Designing a minibinder against a Bacillus group-specific protein

Target, the group-specific protein from Bacillus: MKCRICNVDESEYLSELCKQCSYLLRMGYTEEDVKEVRSGTYKVTDYDYFVSYSYVKGNSHGFDNDLINIFEHPSEKGILWIKEVQTRIKNKYKYAEVKIINFQRFVDYK

Starting binder: MSEKDQQNLNVVLLMIRGLGRELNEVDDDEDEKRVLSKFQEEQGEDLVEYMRDIPDEKERKRVARIFRSQFAGSDAAEEFVEDLLDRVDQ

Predicted starting complex, target first:
């Protein structure tokens, strides 16, 4: 029996869902997001973002920029990845604090 | 690449993204190791299998680069990623 959500893979034993769709729902993706991804109407891809940020390190503070690779699904724009990017930059350069000031996605030429 | 190959690639990327989100929500090394261990038990070999099935070497290398970059800065996560990617290459 095909999975109720994606209609691509077979459902697991005693379930309406395949393994992959079940996993994605457990991770917090909505049923509609999973349908878009599994049906092929949206392609999950990554983009490079130019980000500018402020930082604190020890007694120093300043501003810098970086190129950060981010996955996007339509429902994940904005708030969700900003916290993650701040954490990644903080860990990468050992900053005490990072705040994103501005960002710009490079256009996908594919 | 076929529509089915793209759908499978989407699943791989979202599995990686989901693990990254879980790790971002914990502050403690012990909690981080628990998250990684649970992911390996539940999804780890599936992820290896899906990555082996990516037909385009360029795409497979790109996914590996993404995986490495997603977890840079954490020793436990970096070790987990390299161990998993070694299994993809076996």
């Amino acid at each position: 029996m095909k999975c109720r959500i994606c209609n691509v893979d077979e459902s697991e034993y005693l379930s309406e869902l395949c393994k992959q769709c079940s996993y994605l729902l457990r991770m917090g993706y909505t049923e509609e997001d999973v349908k878009e991804v599994r049906s092929g109407t949206y392609k999950v891809t990554d983009y490079d973002y130019f980000v500018s940020y402020s930082y604190v390190k020890g007694n120093s503070h300043g501003f810098d920029n970086d190129l950060i690779n981010i996955f996007e699904h339509p429902s994940e724009k904005g708030i969700l990845w900003i916290k993650e990017v701040q954490t990644r930059i903080k860990n990468k350069y050992k900053y005490a604090e990072v705040k994103i000031i501005n960002f710009q996605r490079f256009v996908d030429y594919k | 690449m076929s529509e089915k190959d793209q759908q499978n690639l989407n699943v791989v990327l979202l599995m990686i993204r989901g693990l990254g989100r879980e790790l971002n929500e914990v502050d403690d090394d012990e909690d981080e190791k628990r998250v990684l261990s649970k992911f390996q038990e539940e999804q780890g070999e599936d992820l290896v299998e899906y990555m082996r099935d990516i037909p385009d070497e360029k795409e497979r290398k790109r996914v590996a680069r993404i995986f490495r970059s997603q977890f840079a800065g954490s020793d436990a996560a970096e070790e987990f990623v390299e161990d998993l990617l070694d299994r993809v290459d076996q």

All structures here are computed, and every effect on binding is a prediction from the modelled interface rather than an experimental result.

Trial 1. R62E/R65E scores about level with the starting binder, which remains the working design. The starting binder has no reliably predicted placement on the target, and neither new helix 3 glutamate finds a lasting contact.

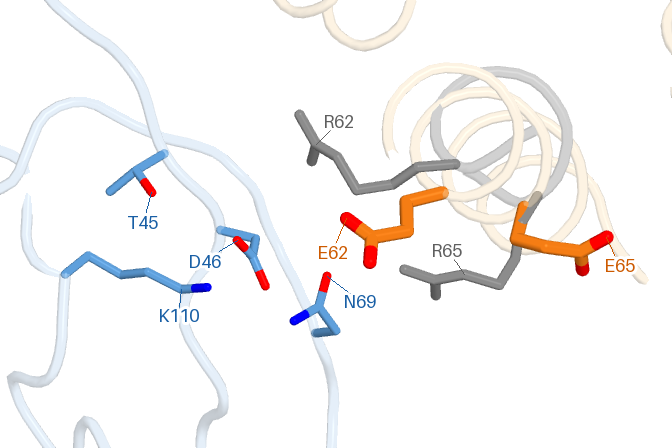
R62E/R65E near target Thr45, Asp46 and Asn69, with old side chains gray, new ones orange and target residues blue. Throughout, dashed lines are the polar contacts of just the one model drawn; only those that persist from model to model count as bonds in the text.

Trial 2. Q7G/I66K scores far above the starting binder and becomes the working design. Lys66, in helix 3, packs against target Asp46, Asn69 and Phe71 and forms a salt bridge with Asp46. Gly7, in helix 1, only grazes target Val37, Arg38 and Gly40. The charge pair may anchor the binder, or glycine may let helix 1 approach more closely; their shares cannot be separated.

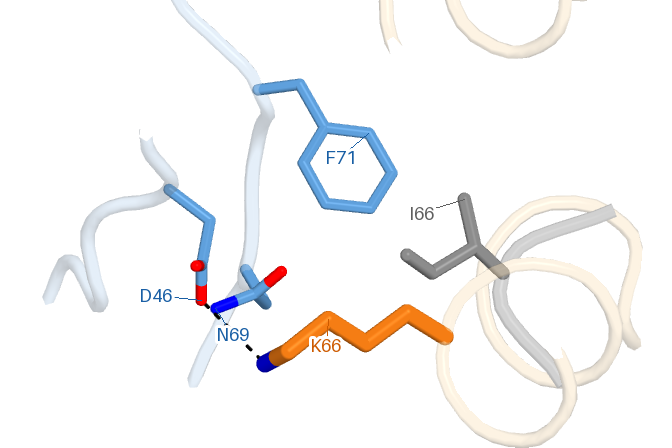
I66K with target Asp46, Asn69 and Phe71.

Trial 3. G18Y/Q70D scores below the working design. In helix 1, Tyr18 rests on target Tyr23 and Met27, which glycine hardly reached. In helix 3, Asp70 trades glutamine's hydrogen bond to target Glu84 for a salt bridge with target Arg88. Binder Lys66 loses its salt bridge, so the local gains may come at a cost elsewhere.

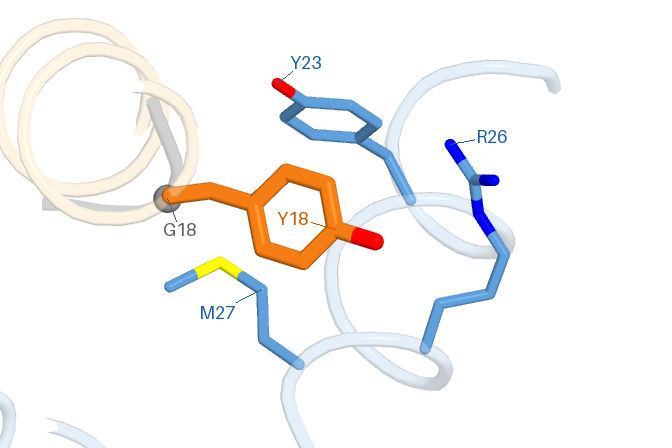
G18Y with target Tyr23, Arg26 and Met27.

Trial 4. R17L/Q70D scores about the same as the working design and is not kept. Arg17, in helix 1, forms salt bridges with target Glu76 and Glu84 and hydrogen-bonds to the backbone of target Phe71; leucine can do neither. Asp70 again pairs with target Arg88. The contacts do not explain why losing so much costs so little.

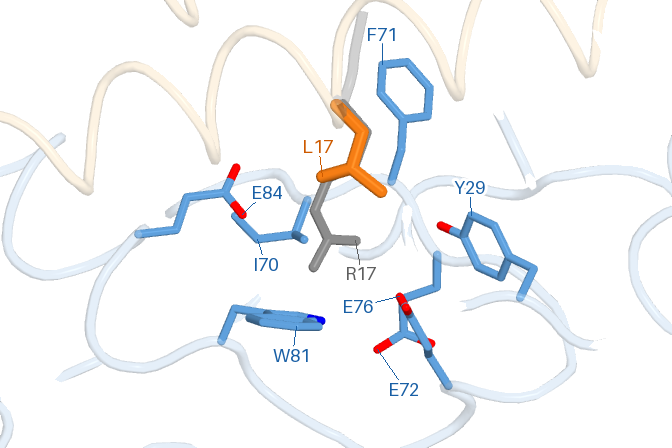
R17L with target Phe71, Glu76 and Glu84.

Trial 5. V11L/F39L leaves the score essentially unchanged, and the working design stays. The longer Leu11 extends valine's packing on target Arg38 to Gln20 and Leu24, while Leu39, in helix 2, loses a light touch on target Tyr23. Extra contact need not improve predicted binding.

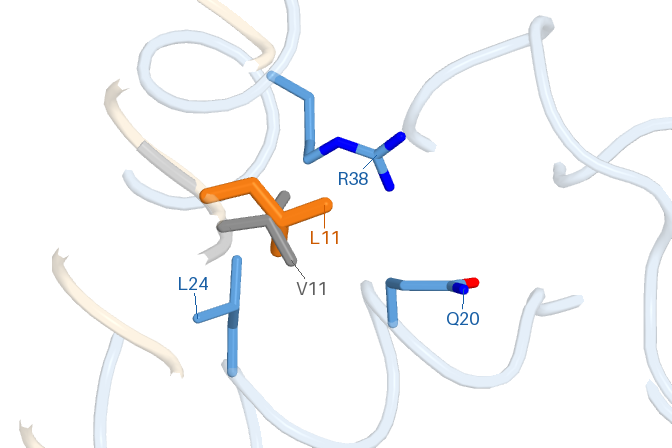
V11L with target Gln20, Leu24 and Arg38.

Trial 6. With N10Y/Q43E/Q70M, the score falls below the working design. Asn10, in helix 1, hydrogen-bonds to the backbone of target Val37, Tyr42 and Val44; tyrosine packs broadly there but makes none of those bonds. Glu43 gains a salt bridge with target Arg26, and Met70 leaves target Glu84 and Arg88 for Phe71. The lost backbone bonds are a plausible cause, though not isolated.

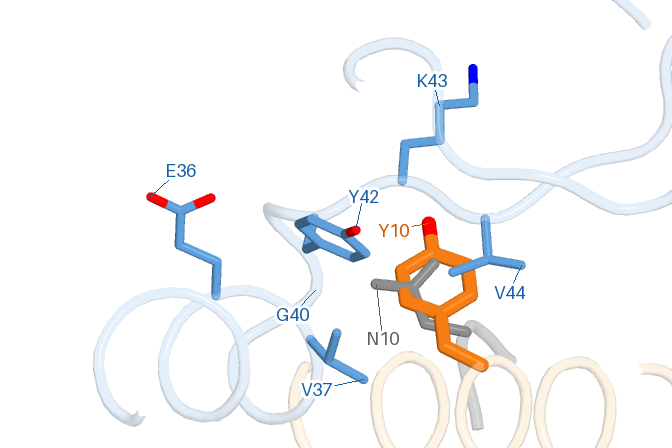
N10Y with target Val37, Tyr42 and Val44.

Trial 7. L19I/D46N scores far below the working design. Binder Asp46, in helix 2, has a salt bridge with target Lys19 and a hydrogen bond to target Gln20; neutral asparagine merely brushes Gln20. Ile19 gains contact with target Tyr23, but the binder shifts and its Asn10 loses the bond to target Val44. That displacement may matter more than either local change.

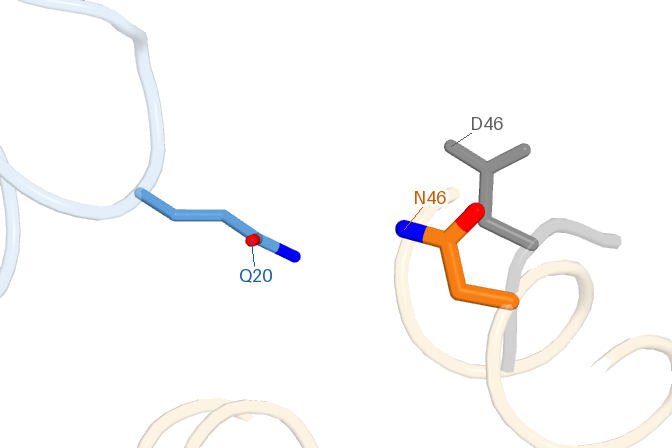
D46N with target Gln20, the old binder overlaid on the new pose.

Trial 8. Q70K/S74I roughly ties with the working design and is set aside. Lys70 gives up the hydrogen bond to target Glu84 and sits near the like-charged target Arg88. Ile74, in a loop, loses serine's faint contact with target Lys94. Position 70 appears tolerant of either charge.

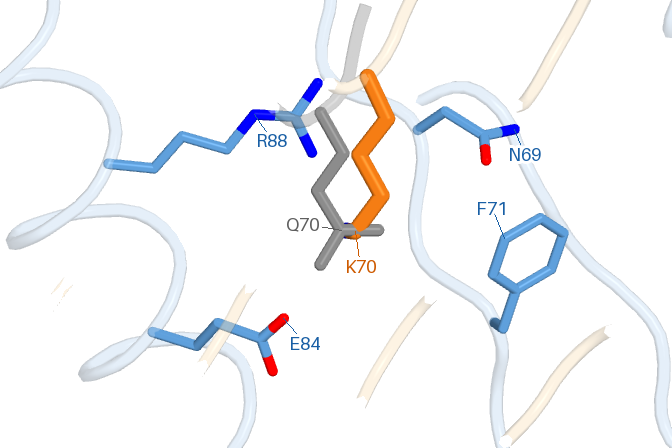
Q70K with target Glu84 and Arg88.

Trial 9. L19F/D46E scores on a par with the working design, which stays. Glu46 preserves the salt bridge with target Lys19, consistent with a conservative exchange. Phe19 hydrogen-bonds to target Tyr23 through its backbone, which requires no aromatic ring.

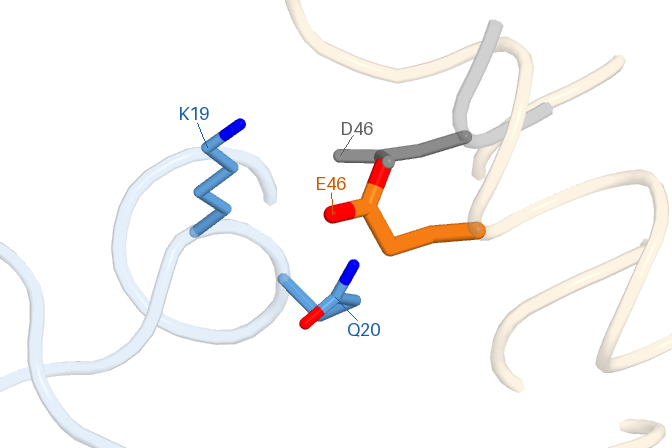
D46E with target Lys19 and Gln20.

Trial 10. V11I/E25R/Q43T comes in below the working design. Ile11 adds target Gln20 to its packing on Arg38, and position 25 has no stable partner before or after. The short Thr43 nearly loses glutamine's contact with target Tyr23. That may contribute, as may binder Arg17 and Asn24 losing their packing on target Glu84 and Thr87, respectively.

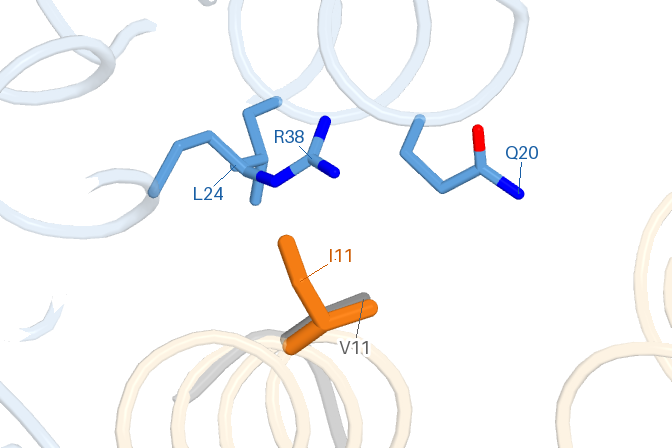
V11I with target Gln20, Leu24 and Arg38.

Trial 11. N24A/A72E scores above the working design, and both edits are carried forward. Ala24, in helix 1, packs on target Glu84 and Thr87 as asparagine did, with a smaller side chain that favors a helix. In the loop, Glu72 lies against target Lys92, which alanine scarcely reached. Their opposite charges may help, although no salt bridge is modelled.

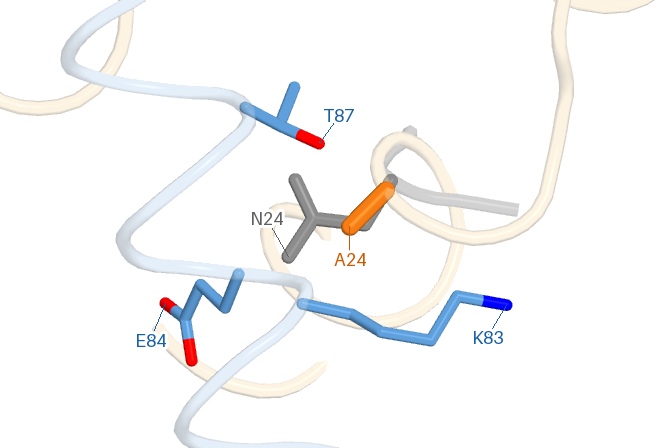
N24A with target Lys83, Glu84 and Thr87.

Trial 12. L14Q/D46Y drops far below the working design. Leu14, in helix 1, sits among target Leu24, Tyr29, Val37 and Val44. Glutamine hydrogen-bonds to Tyr29 but loses both valines, while Tyr46 replaces the salt bridge to target Lys19 with packing. A polar amide probably suits this hydrophobic patch poorly, though either edit could contribute.

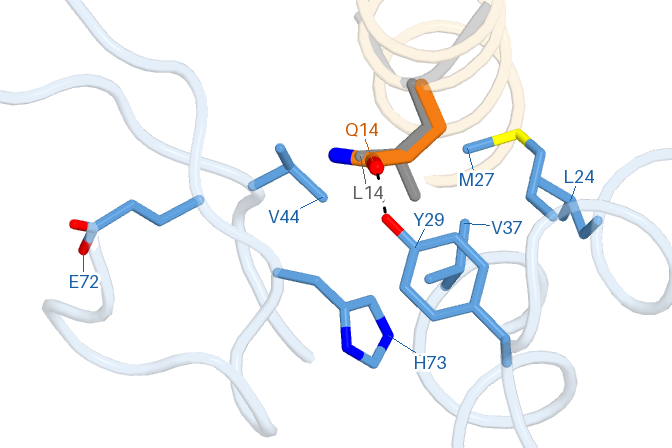
L14Q with target Leu24, Tyr29, Val37 and Val44.

Trial 13. L13Q/Q43H/E72T scores about even with the working design and is not adopted. Gln13 keeps leucine's packing on target Val44 and Phe71 and adds a hydrogen bond to the Val44 backbone. His43 retains target Tyr23 and reaches Lys19, while Thr72 loosens the contact with target Lys92. Gains and losses may cancel.

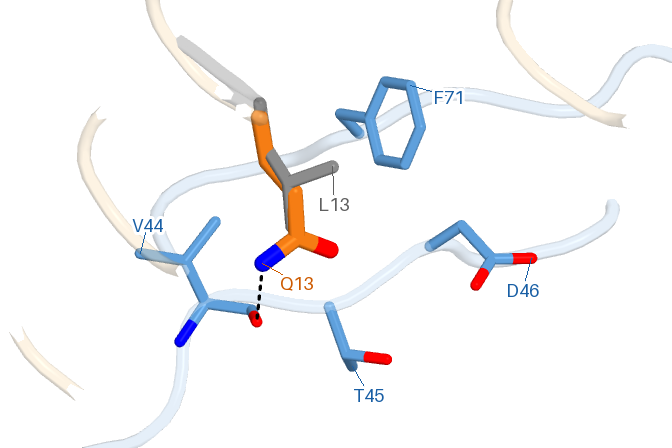
L13Q with target Val44 and Phe71.

Trial 14. L14I/A24G scores below the working design. Ile14 keeps all of leucine's partners and adds target Met27, though its branched shape may fit differently. Gly24 lacks the methyl group that rests on target Glu84 and Thr87, and glycine tends to destabilize helices. Binder Glu72 also slips from target Lys92.

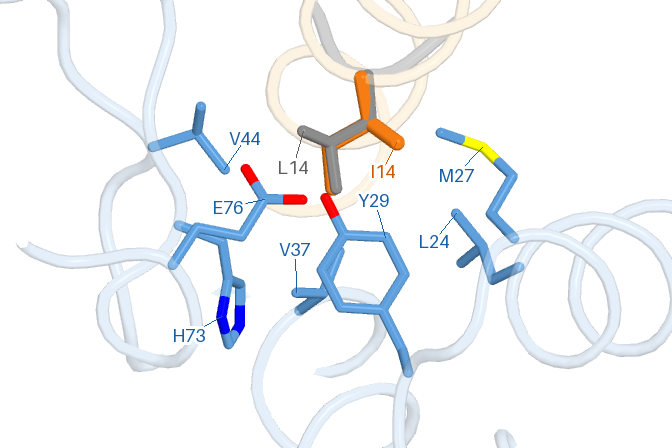
L14I with target Leu24, Met27, Tyr29, Val37 and Val44.

Trial 15. D46K/Y50N/S69R rises above the working design and replaces it. Reversing the charge at binder position 46 switches its salt bridge from target Lys19 to target Asp9 and adds packing on target Gln20. Asn50 hydrogen-bonds to Gln20 where tyrosine packed, and Arg69 holds no lasting contact. Binder Gly18, Leu19 and Glu22 also gain hydrogen bonds to target Tyr23, so the benefit may be widely spread.

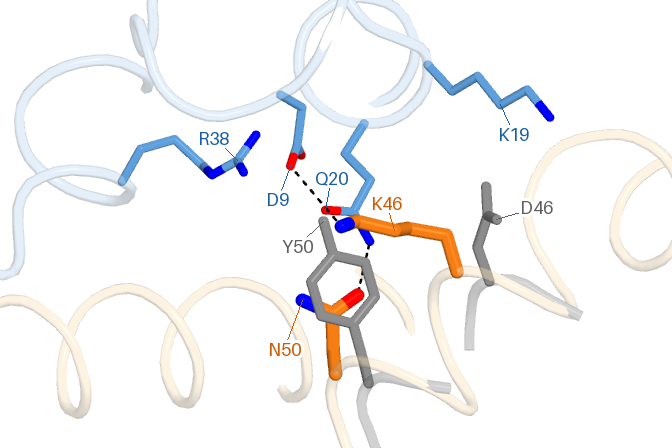
D46K/Y50N with target Asp9, Lys19 and Gln20.

Trial 16. R17M/R69W lands below the working design. Met17 packs on target Phe71 but forfeits arginine's salt bridges and backbone hydrogen bond. Trp69 gains packing on target Asn69. The lost charge pairs may matter, but R17L/Q70D removed them without penalty, so the tryptophan could also be responsible.

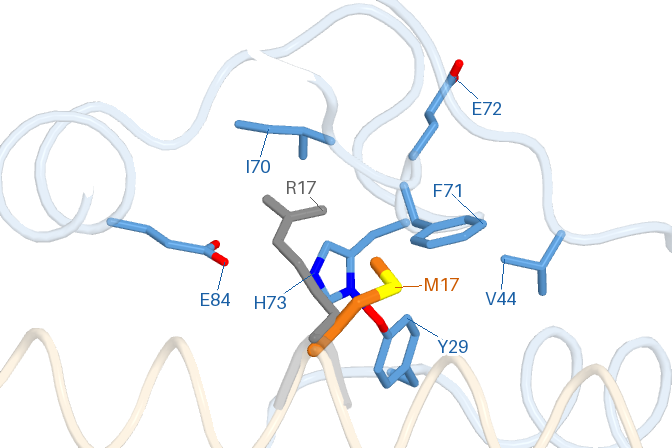
R17M with target Ile70, Phe71 and Glu84.

Trial 17. V11T/K46F scores much like the working design and is not kept. Thr11 preserves valine's packing on target Gln20 and Arg38 and adds a hydrogen bond to Arg38. Phe46 still packs on Gln20, but its predecessor's salt bridge and the hydrogen bond from binder Asn50 disappear. A charge at position 46 thus seems dispensable in this combination.

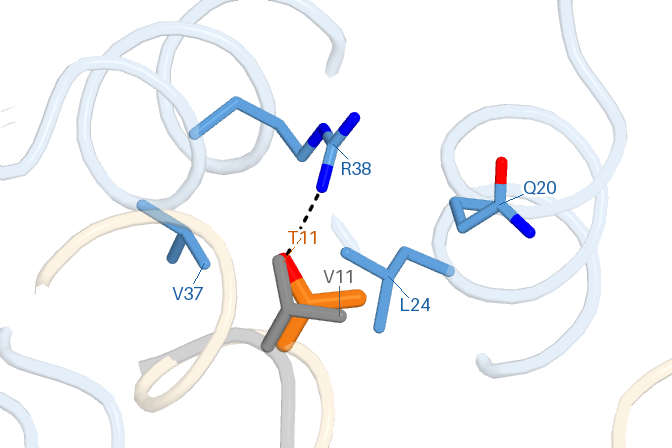
V11T with target Gln20 and Arg38.

The best design overall comes from trial 15 and carries Q7G/N24A/D46K/Y50N/I66K/S69R/A72E. It scores far above the starting binder, with a confidently predicted interface.

Final binder: MSEKDQGNLNVVLLMIRGLGRELAEVDDDEDEKRVLSKFQEEQGEKLVENMRDIPDEKERKRVARKFRRQFEGSDAAEEFVEDLLDRVDQ

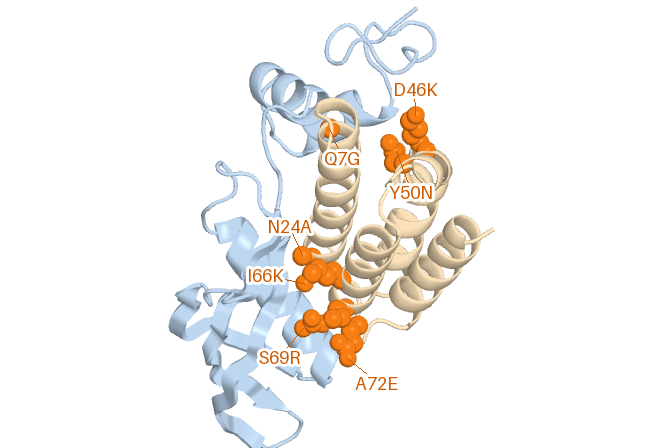
The final complex, with the target pale blue, the binder pale orange and side chains that differ from the start as orange spheres.

The predictions favor a binder whose helix 1 carries most of the interface, although every trial combines edits and individual preferences remain inferences. They favor asparagine at position 10 to bond with the target backbone, leucine at 14 for the patch around target Leu24, Tyr29, Val37 and Val44, and small residues at 7, 18 and 24, with alanine preferred at 24. Arg17 complements target Glu76 and Glu84, though the evidence that it is needed is mixed.

On helix 2, the predictions favor a side chain at 43 long enough to reach target Tyr23, and Lys46 with Asn50 facing target Asp9 and Gln20. Beyond it, they favor Lys66 against target Asp46 and Glu72 beside target Lys92. Positions 11, 13 and 70 appear more forgiving. The changes to avoid, each seen in a lower-scoring combination, include tyrosine at 10 or 18, glutamine or isoleucine at 14, glycine at 24, threonine at 43, and asparagine or tyrosine at 46.